# Fitting a helical minibinder to a colicin-like immunity protein

A surface that mixes acidic side chains with exposed hydrophobic ones poses a chemical problem: a binder must cover the greasy parts without stripping water from charges it cannot partner. The self-protective colicin-like immunity protein from Saccharopolyspora presented such a site to a 68-residue minibinder.

Target sequence: MNNVIDSLPPELQGVFIAVLREYDSGLLKSLRTSSEPSQDEREAVEEILSDAFSEHRDADGEPTDRGRLIDDALGKFLLRWPVEG

Starting binder: MDDDDDEEEEEAIEEALETAIFRLDYYARLLRKAKKEGDEDAIYEIRARILQVFLRIARLLRKLRKRQ

Structure prediction before any mutation:
Amino acid sequence: MNNVIDSLPPELQGVFIAVLREYDSGLLKSLRTSSEPSQDEREAVEEILSDAFSEHRDADGEPTDRGRLIDDALGKFLLRWPVEG
Amino acid sequence: MDDDDDEEEEEAIEEALETAIFRLDYYARLLRKAKKEGDEDAIYEIRARILQVFLRIARLLRKLRKRQ
């Protein structure tokens, strides 16, 4: 079965899972058992990963390595599963 | 009498807008680098990400205006 997580490049799945586990483990469970995220789930992922991205910046305000991975995961997710409207 | 909830949500939307603007600036820098390197796959993907951020900004602004 190909769940929503499987649609991400393998190198980004770990950070995607880790962020969702921290912020909303129920959403993570739903995405692991679904082949397609609902529009509400897509918006939730966008919100959560955007918030996580903003928290992973260095003293200069630039994204850390982890911040860049979070943003890459969000970008790949939304490319496959865009939020309508 | 739930003014605190309204103010908290408005504040969250404004913070999300600030993050979105930061992402646009970050992507603008990545796009310049990709263009300088001639990395056409990166150019295509970064432009798609920029569009998604513009659409998110539009959604956030609609949420903010509906509260007024």
């Amino acid at each position: 079965m190909n769940n929503v997580i499987d649609s991400l490049p393998p190198e980004l799945q770990g950070v995607f899972i880790a962020v969702l586990r921290e912020y909303d483990s129920g959403l993570l469970k739903s995405l692991r058992t679904s082949s397609e995220p609902s529009q509400d789930e897509r918006e939730a992922v966008e919100e959560i990963l955007s918030d996580a991205f903003s928290e992973h910046r260095d003293a200069d305000g630039e994204p850390t390595d982890r911040g860049r991975l979070i943003d890459d995961a969000l970008g790949k997710f939304l490319l496959r599963w865009p939020v309508e409207g | 009498m739930d003014d605190d909830d309204d103010e908290e949500e408005e504040e969250a939307i404004e913070e999300a807008l600030e993050t979105a603007i930061f992402r646009l600036d970050y992507y603008a820098r990545l796009l310049r680098k990709a263009k300088k390197e001639g990395d056409e796959d990166a150019i295509y993907e970064i432009r798609a990400r920029i569009l998604q951020v513009f659409l998110r900004i539009a959604r956030l602004l609609r949420k903010l205006r509906k509260r007024q």

All structures were predicted, and effects on binding were judged from the computed interfaces rather than measured. Each step altered the running best, initially the starting binder, and was compared with it.

## Step 1: R to M at position 56

Methionine at this position in binder helix 2 left the ranking about level and was not kept. R56 had packed against target E46 and formed a salt bridge with it, whereas M56 retained only the packing. The bridge seemed dispensable, perhaps because binder R59 also paired with E46.

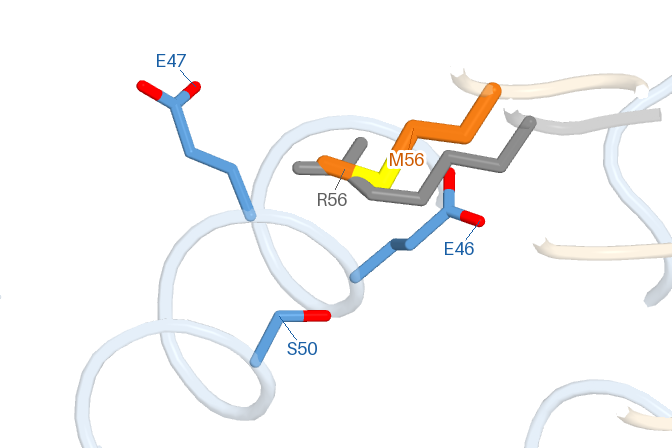
R to M at position 56, with the old side chain gray, the new one orange, and target E46, E47 and S50 blue. These views use one predicted model apiece and draw its polar contacts as dashes; the text goes by what most predictions agree on, which may be fewer bonds.

## Step 2: Q to R at position 52

This change brought a large predicted loss. Q52 had rested against target L78. Arginine kept that contact, hydrogen-bonded to the L78 backbone and reached L79. The added contacts did not explain the loss, and glutamine stayed.

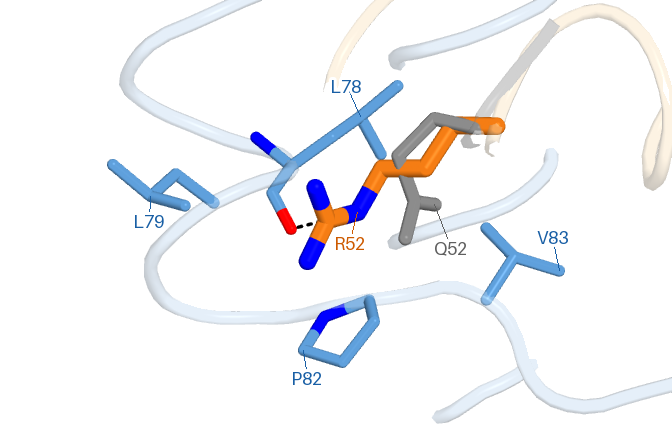
Q to R at position 52, near target L78, L79, P82 and V83.

## Step 3: T to Q at position 19

With glutamine here in binder helix 1, the design ranked about the same. T19 had touched target S50 and S54, while Q19 left S50 and added a hydrogen bond to S54. The trade appeared even, and threonine remained.

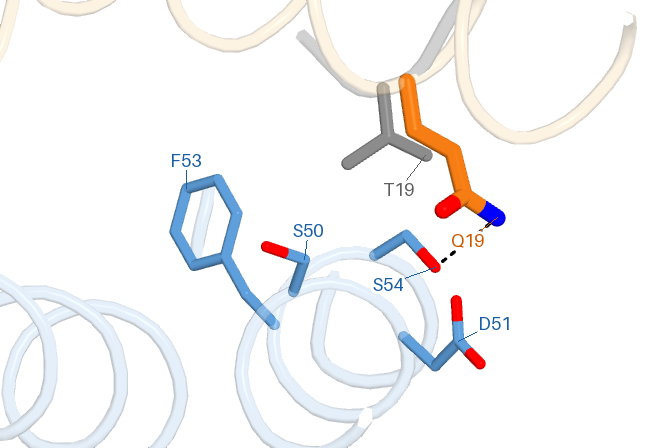
T to Q at position 19, with target S50, D51, F53 and S54.

## Step 4: R to Y at position 23 and R to N at position 49

By the model, this pair made the design far less likely to bind, and it was discarded. R23 had packed against target F53 and formed a salt bridge with D71, while R49 had paired with D71 and D72. The variant could not be placed reliably, so its contacts were unknown. Removing both charges beside these aspartates was a plausible cause, but neither change could be blamed alone.

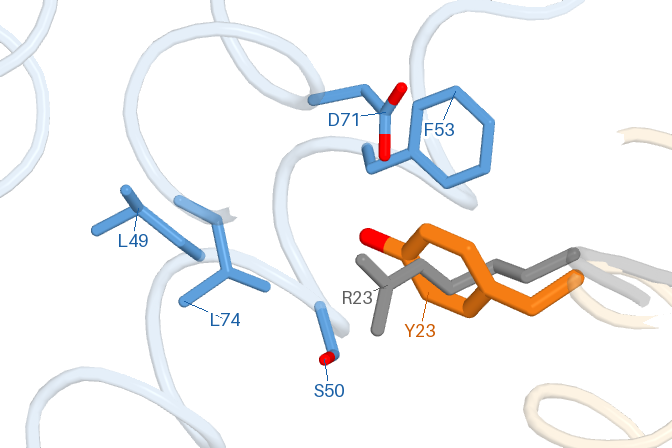
R to Y at position 23, with target S50, F53, D71 and L74.

## Step 5: R to H at position 49

The histidine variant ranked lower and was dropped. H49 still lay against target G75 but lacked arginine's salt bridges to D71 and D72. Histidine is shorter and mostly uncharged at neutral pH, which suggested that this acidic patch needed a positive charge within reach.

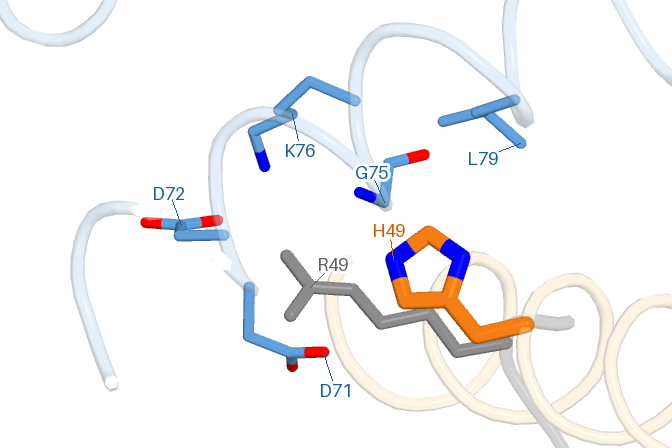
R to H at position 49, with target D71, D72, G75 and K76.

## Step 6: R to L at position 62

Leucine produced no clear predicted gain or loss. Binder R62 had hydrogen-bonded to the backbone of G85, the target's terminal residue, whereas L62 made no lasting contact. Chain ends are often mobile, so the bond may have been worth little. Arginine stayed.

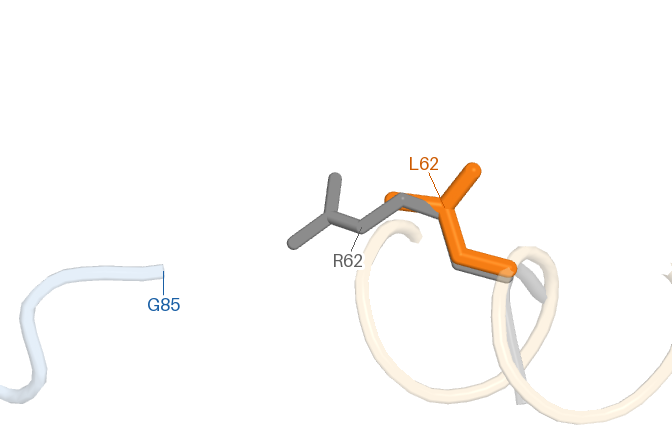
R to L at position 62, beside target G85.

## Step 7: R to K at position 49

Lysine ranked higher and entered the running best. Arginine had bridged target D71 and D72 and touched G75, but sat near the positive K76. In this model, K49 kept only the D71 bridge, while binder R23 exchanged its own D71 bridge for a hydrogen bond to target S50.

Unlike histidine, lysine preserved a full charge while avoiding the close approach to K76. That may have helped, although the contacts did not settle why it outranked arginine.

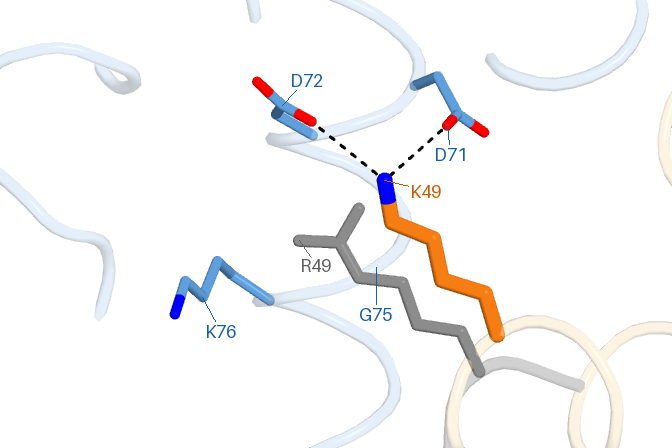
R to K at position 49, with target D71, D72, G75 and K76.

## Step 8: K to Q at position 49 and R to Y at position 56

A large predicted loss followed, and neither change was kept. Q49 touched target G75 but lacked lysine's bridge to D71, although binder R23 regained one. Y56 packed against target E46, where arginine had also reached E47. The result fitted a need for charge at position 49, but the bulky tyrosine could also have contributed.

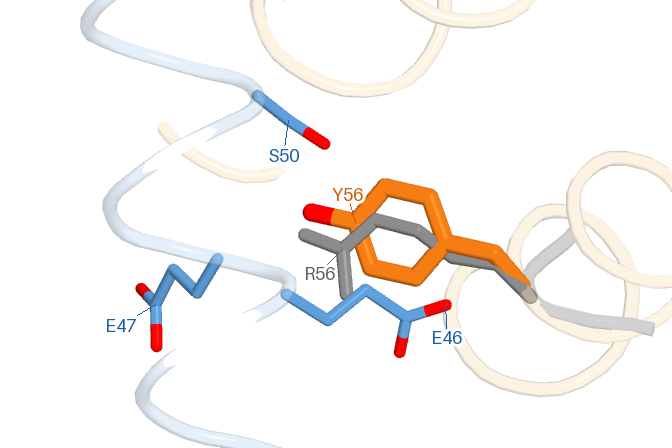
R to Y at position 56, with target E46, E47 and S50.

## Step 9: F to Y at position 22

The model judged this design more likely to bind, making it the running best. F22 had lain against target F53, S54, R57 and P63. Y22 kept the F53 and R57 contacts and hydrogen-bonded to the G61 backbone. Tyrosine's hydroxyl lets an aromatic ring engage a loop's exposed backbone, which may have helped in this design.

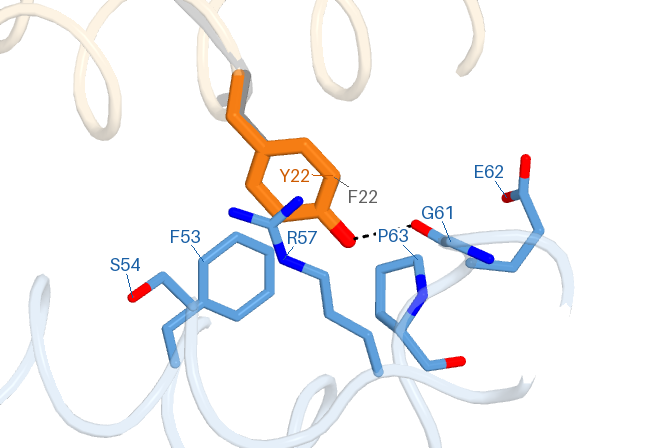
F to Y at position 22, with target F53, R57, G61 and P63.

## Step 10: T to I at position 19 and Y to N at position 27

Together these changes gave a predicted gain, and both were carried forward. The larger, nonpolar I19 added target D51 to threonine's contacts with S50 and S54. N27 preserved tyrosine's hydrogen bond to target D71 without packing against it.

Binder R23 also shifted, leaving target S50 to touch L74 and engage both the charge and the backbone of D71. Fuller packing at position 19 or extra room at 27 might have been responsible, but neither was tested alone.

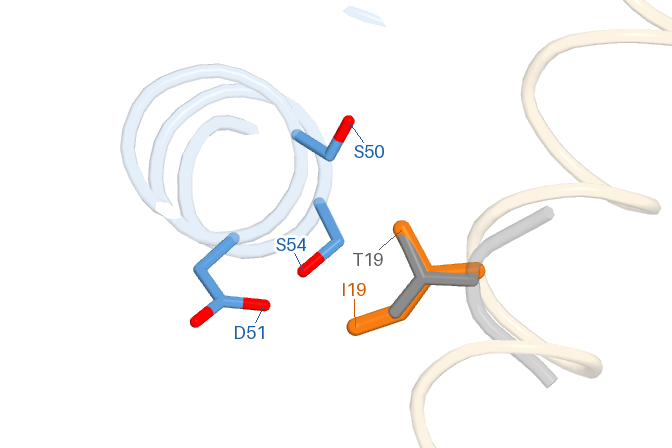
T to I at position 19, with target S50, D51 and S54.

## Step 11: Y to F at position 22

Restoring phenylalanine left the ranking essentially unchanged. F22 lost the hydrogen bond to target G61, kept F53, R57 and P63, and added S54. Tyrosine stayed, but its earlier advantage apparently depended on the surrounding sequence.

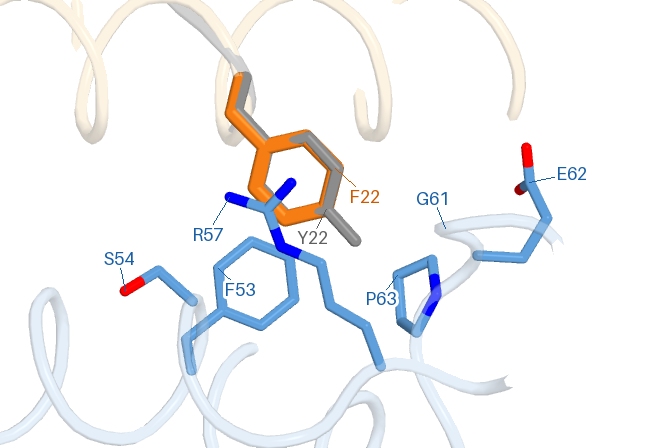
Y to F at position 22, with target F53, S54, R57, G61 and P63.

## Step 12: R to W at position 23

Tryptophan ranked level with the running best and was not adopted. It replaced arginine's salt bridge and backbone bond at target D71 with a hydrogen bond, kept F53 and L74, and spread onto E46, S50 and L78. Binder K49 lost a bridge to target D72 that the running best had by then acquired. Broader packing may have offset the lost charge pairing.

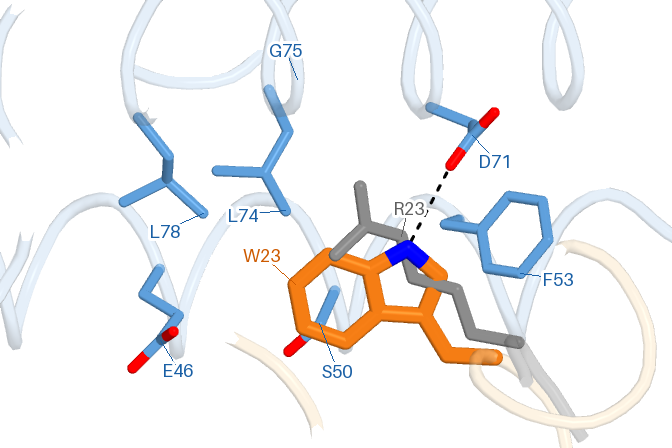
R to W at position 23, with target E46, S50, F53, D71, L74 and L78.

## Step 13: E to D at position 45

Shortening this acid made no appreciable difference to predicted binding. Both side chains formed a salt bridge with target K76, so either length seemed to fit. Glutamate remained.

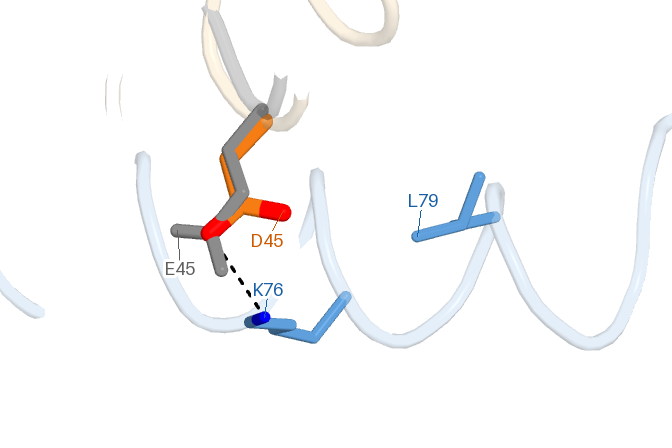
E to D at position 45, with target K76 and L79.

## Step 14: A to R at position 12 and Y to F at position 22

The pair ranked about the same and was set aside. A12 had made no consistent contact, and R12 only grazed target E47. F22 again traded the bond to target G61 for packing against S54. Merely placing a positive charge near an acid brought no evident benefit.

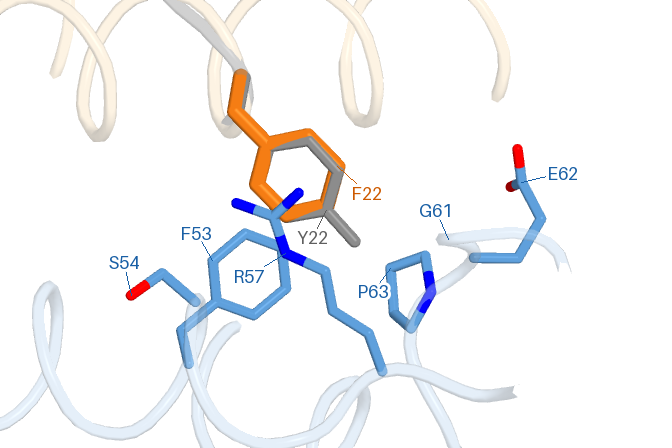
Y to F at position 22, near target F53, S54, R57, G61 and P63.

## Step 15: Y to W at position 26 and R to Y at position 62

By the model, this variant was about as likely to bind as the running best, which stood. W26 kept tyrosine's packing against target F53, P63 and R68 but not D71, suggesting that either ring could cover the patch. Neither residue at binder position 62 made a lasting contact.

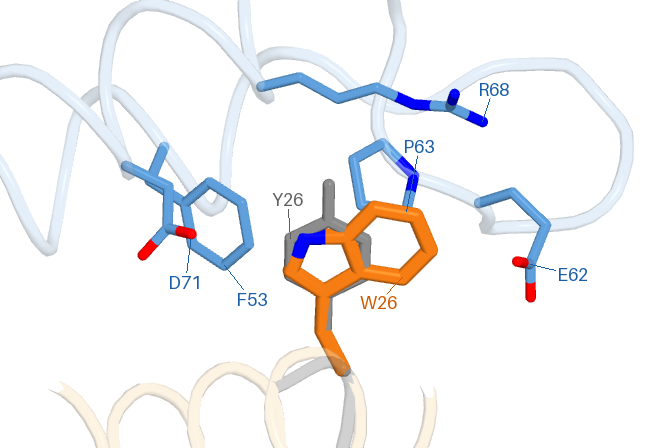
Y to W at position 26, with target F53, P63, R68 and D71.

## Step 16: L to A at position 30

The ranking held steady with alanine, so leucine was retained. Neither side chain engaged the target consistently. Binder R23 lost its backbone bond to target D71 and binder Y26 stopped touching D71, without apparent cost.

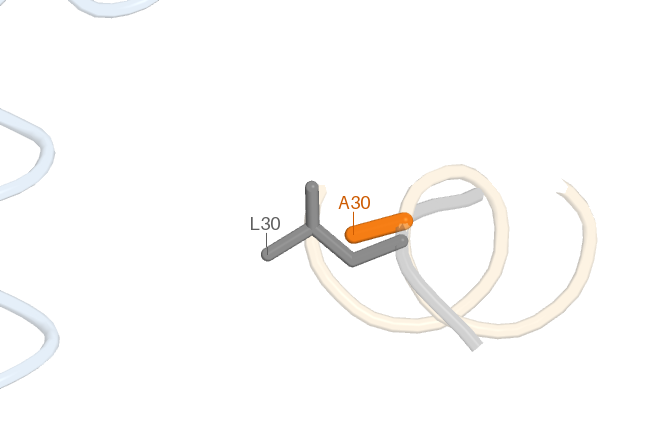
L to A at position 30, with no target residue close enough to draw.

## Step 17: E to K at position 45

Reversing this charge was neutral in the prediction, and the change was not kept. A salt bridge with target K76 gave way to neighbouring like charges. Water may have screened the pair, making both attraction and repulsion weak.

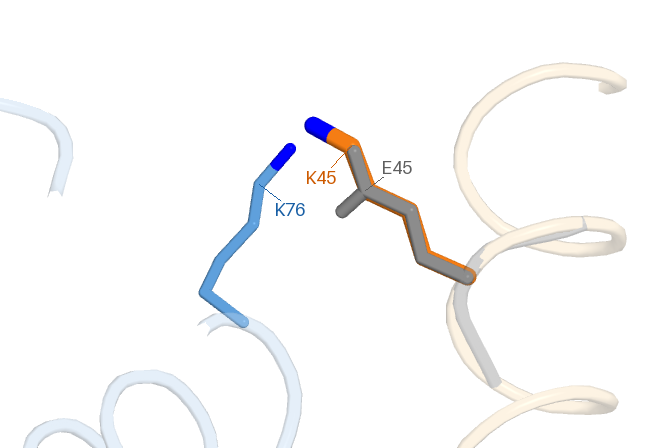
E to K at position 45, beside target K76.

## Step 18: Y to F at position 44

Phenylalanine ranked alongside tyrosine, which stayed. Both rings merely brushed target L79, leaving the hydroxyl no evident role at the interface.

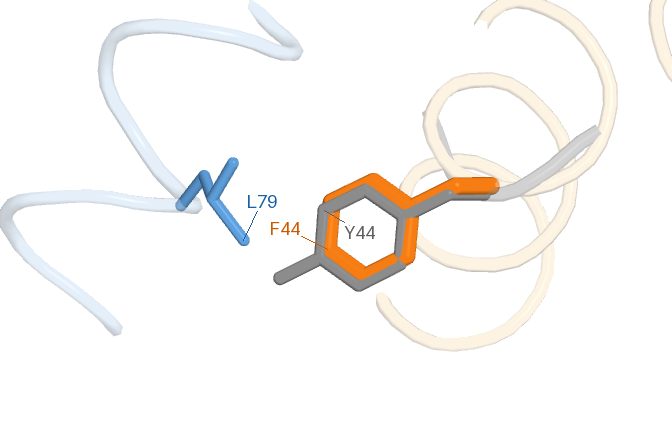
Y to F at position 44, beside target L79.

## The overall best design

The design from step 10 finished as the best, ranking far higher than the start with a confidently predicted interface. It carried T to I at position 19, F to Y at position 22, Y to N at position 27 and R to K at position 49.

Final binder: MDDDDDEEEEEAIEEALEIAIYRLDYNARLLRKAKKEGDEDAIYEIRAKILQVFLRIARLLRKLRKRQ

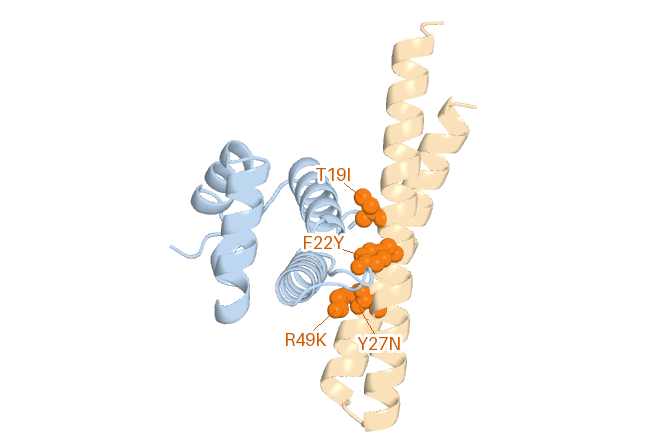
The final complex, with the target pale blue, the binder pale orange and the side chains that differ from the start as orange spheres.

## What this target wants from a binder

The predictions favored a positive charge at binder position 49, facing target D71 and D72, with lysine ahead of arginine. Every variant lacking that charge ranked lower, although only histidine was tested alone. Position 23 accepted arginine or tryptophan, each able to cover target F53 and L74 while bonding to D71.

Aromatic rings at binder positions 22 and 26 covered target F53 and P63. Tyrosine or phenylalanine served at 22 in the final background, and tyrosine or tryptophan at 26. Nonpolar I19 and small, polar N27 were favored as a pair. Binder Q52 lay against target L78, while binder R56 and R59 paired with target E46, and binder R29 with target E62. Of these arginines, only R56 was varied, and methionine served about as well.

The predictions argued against arginine at binder position 52 and against neutral residues at 49, including the combinations Y23 with N49 and Q49 with Y56. They were largely indifferent to the changes tried at 12, 30, 44, 45 and 62, even where a salt bridge or hydrogen bond disappeared.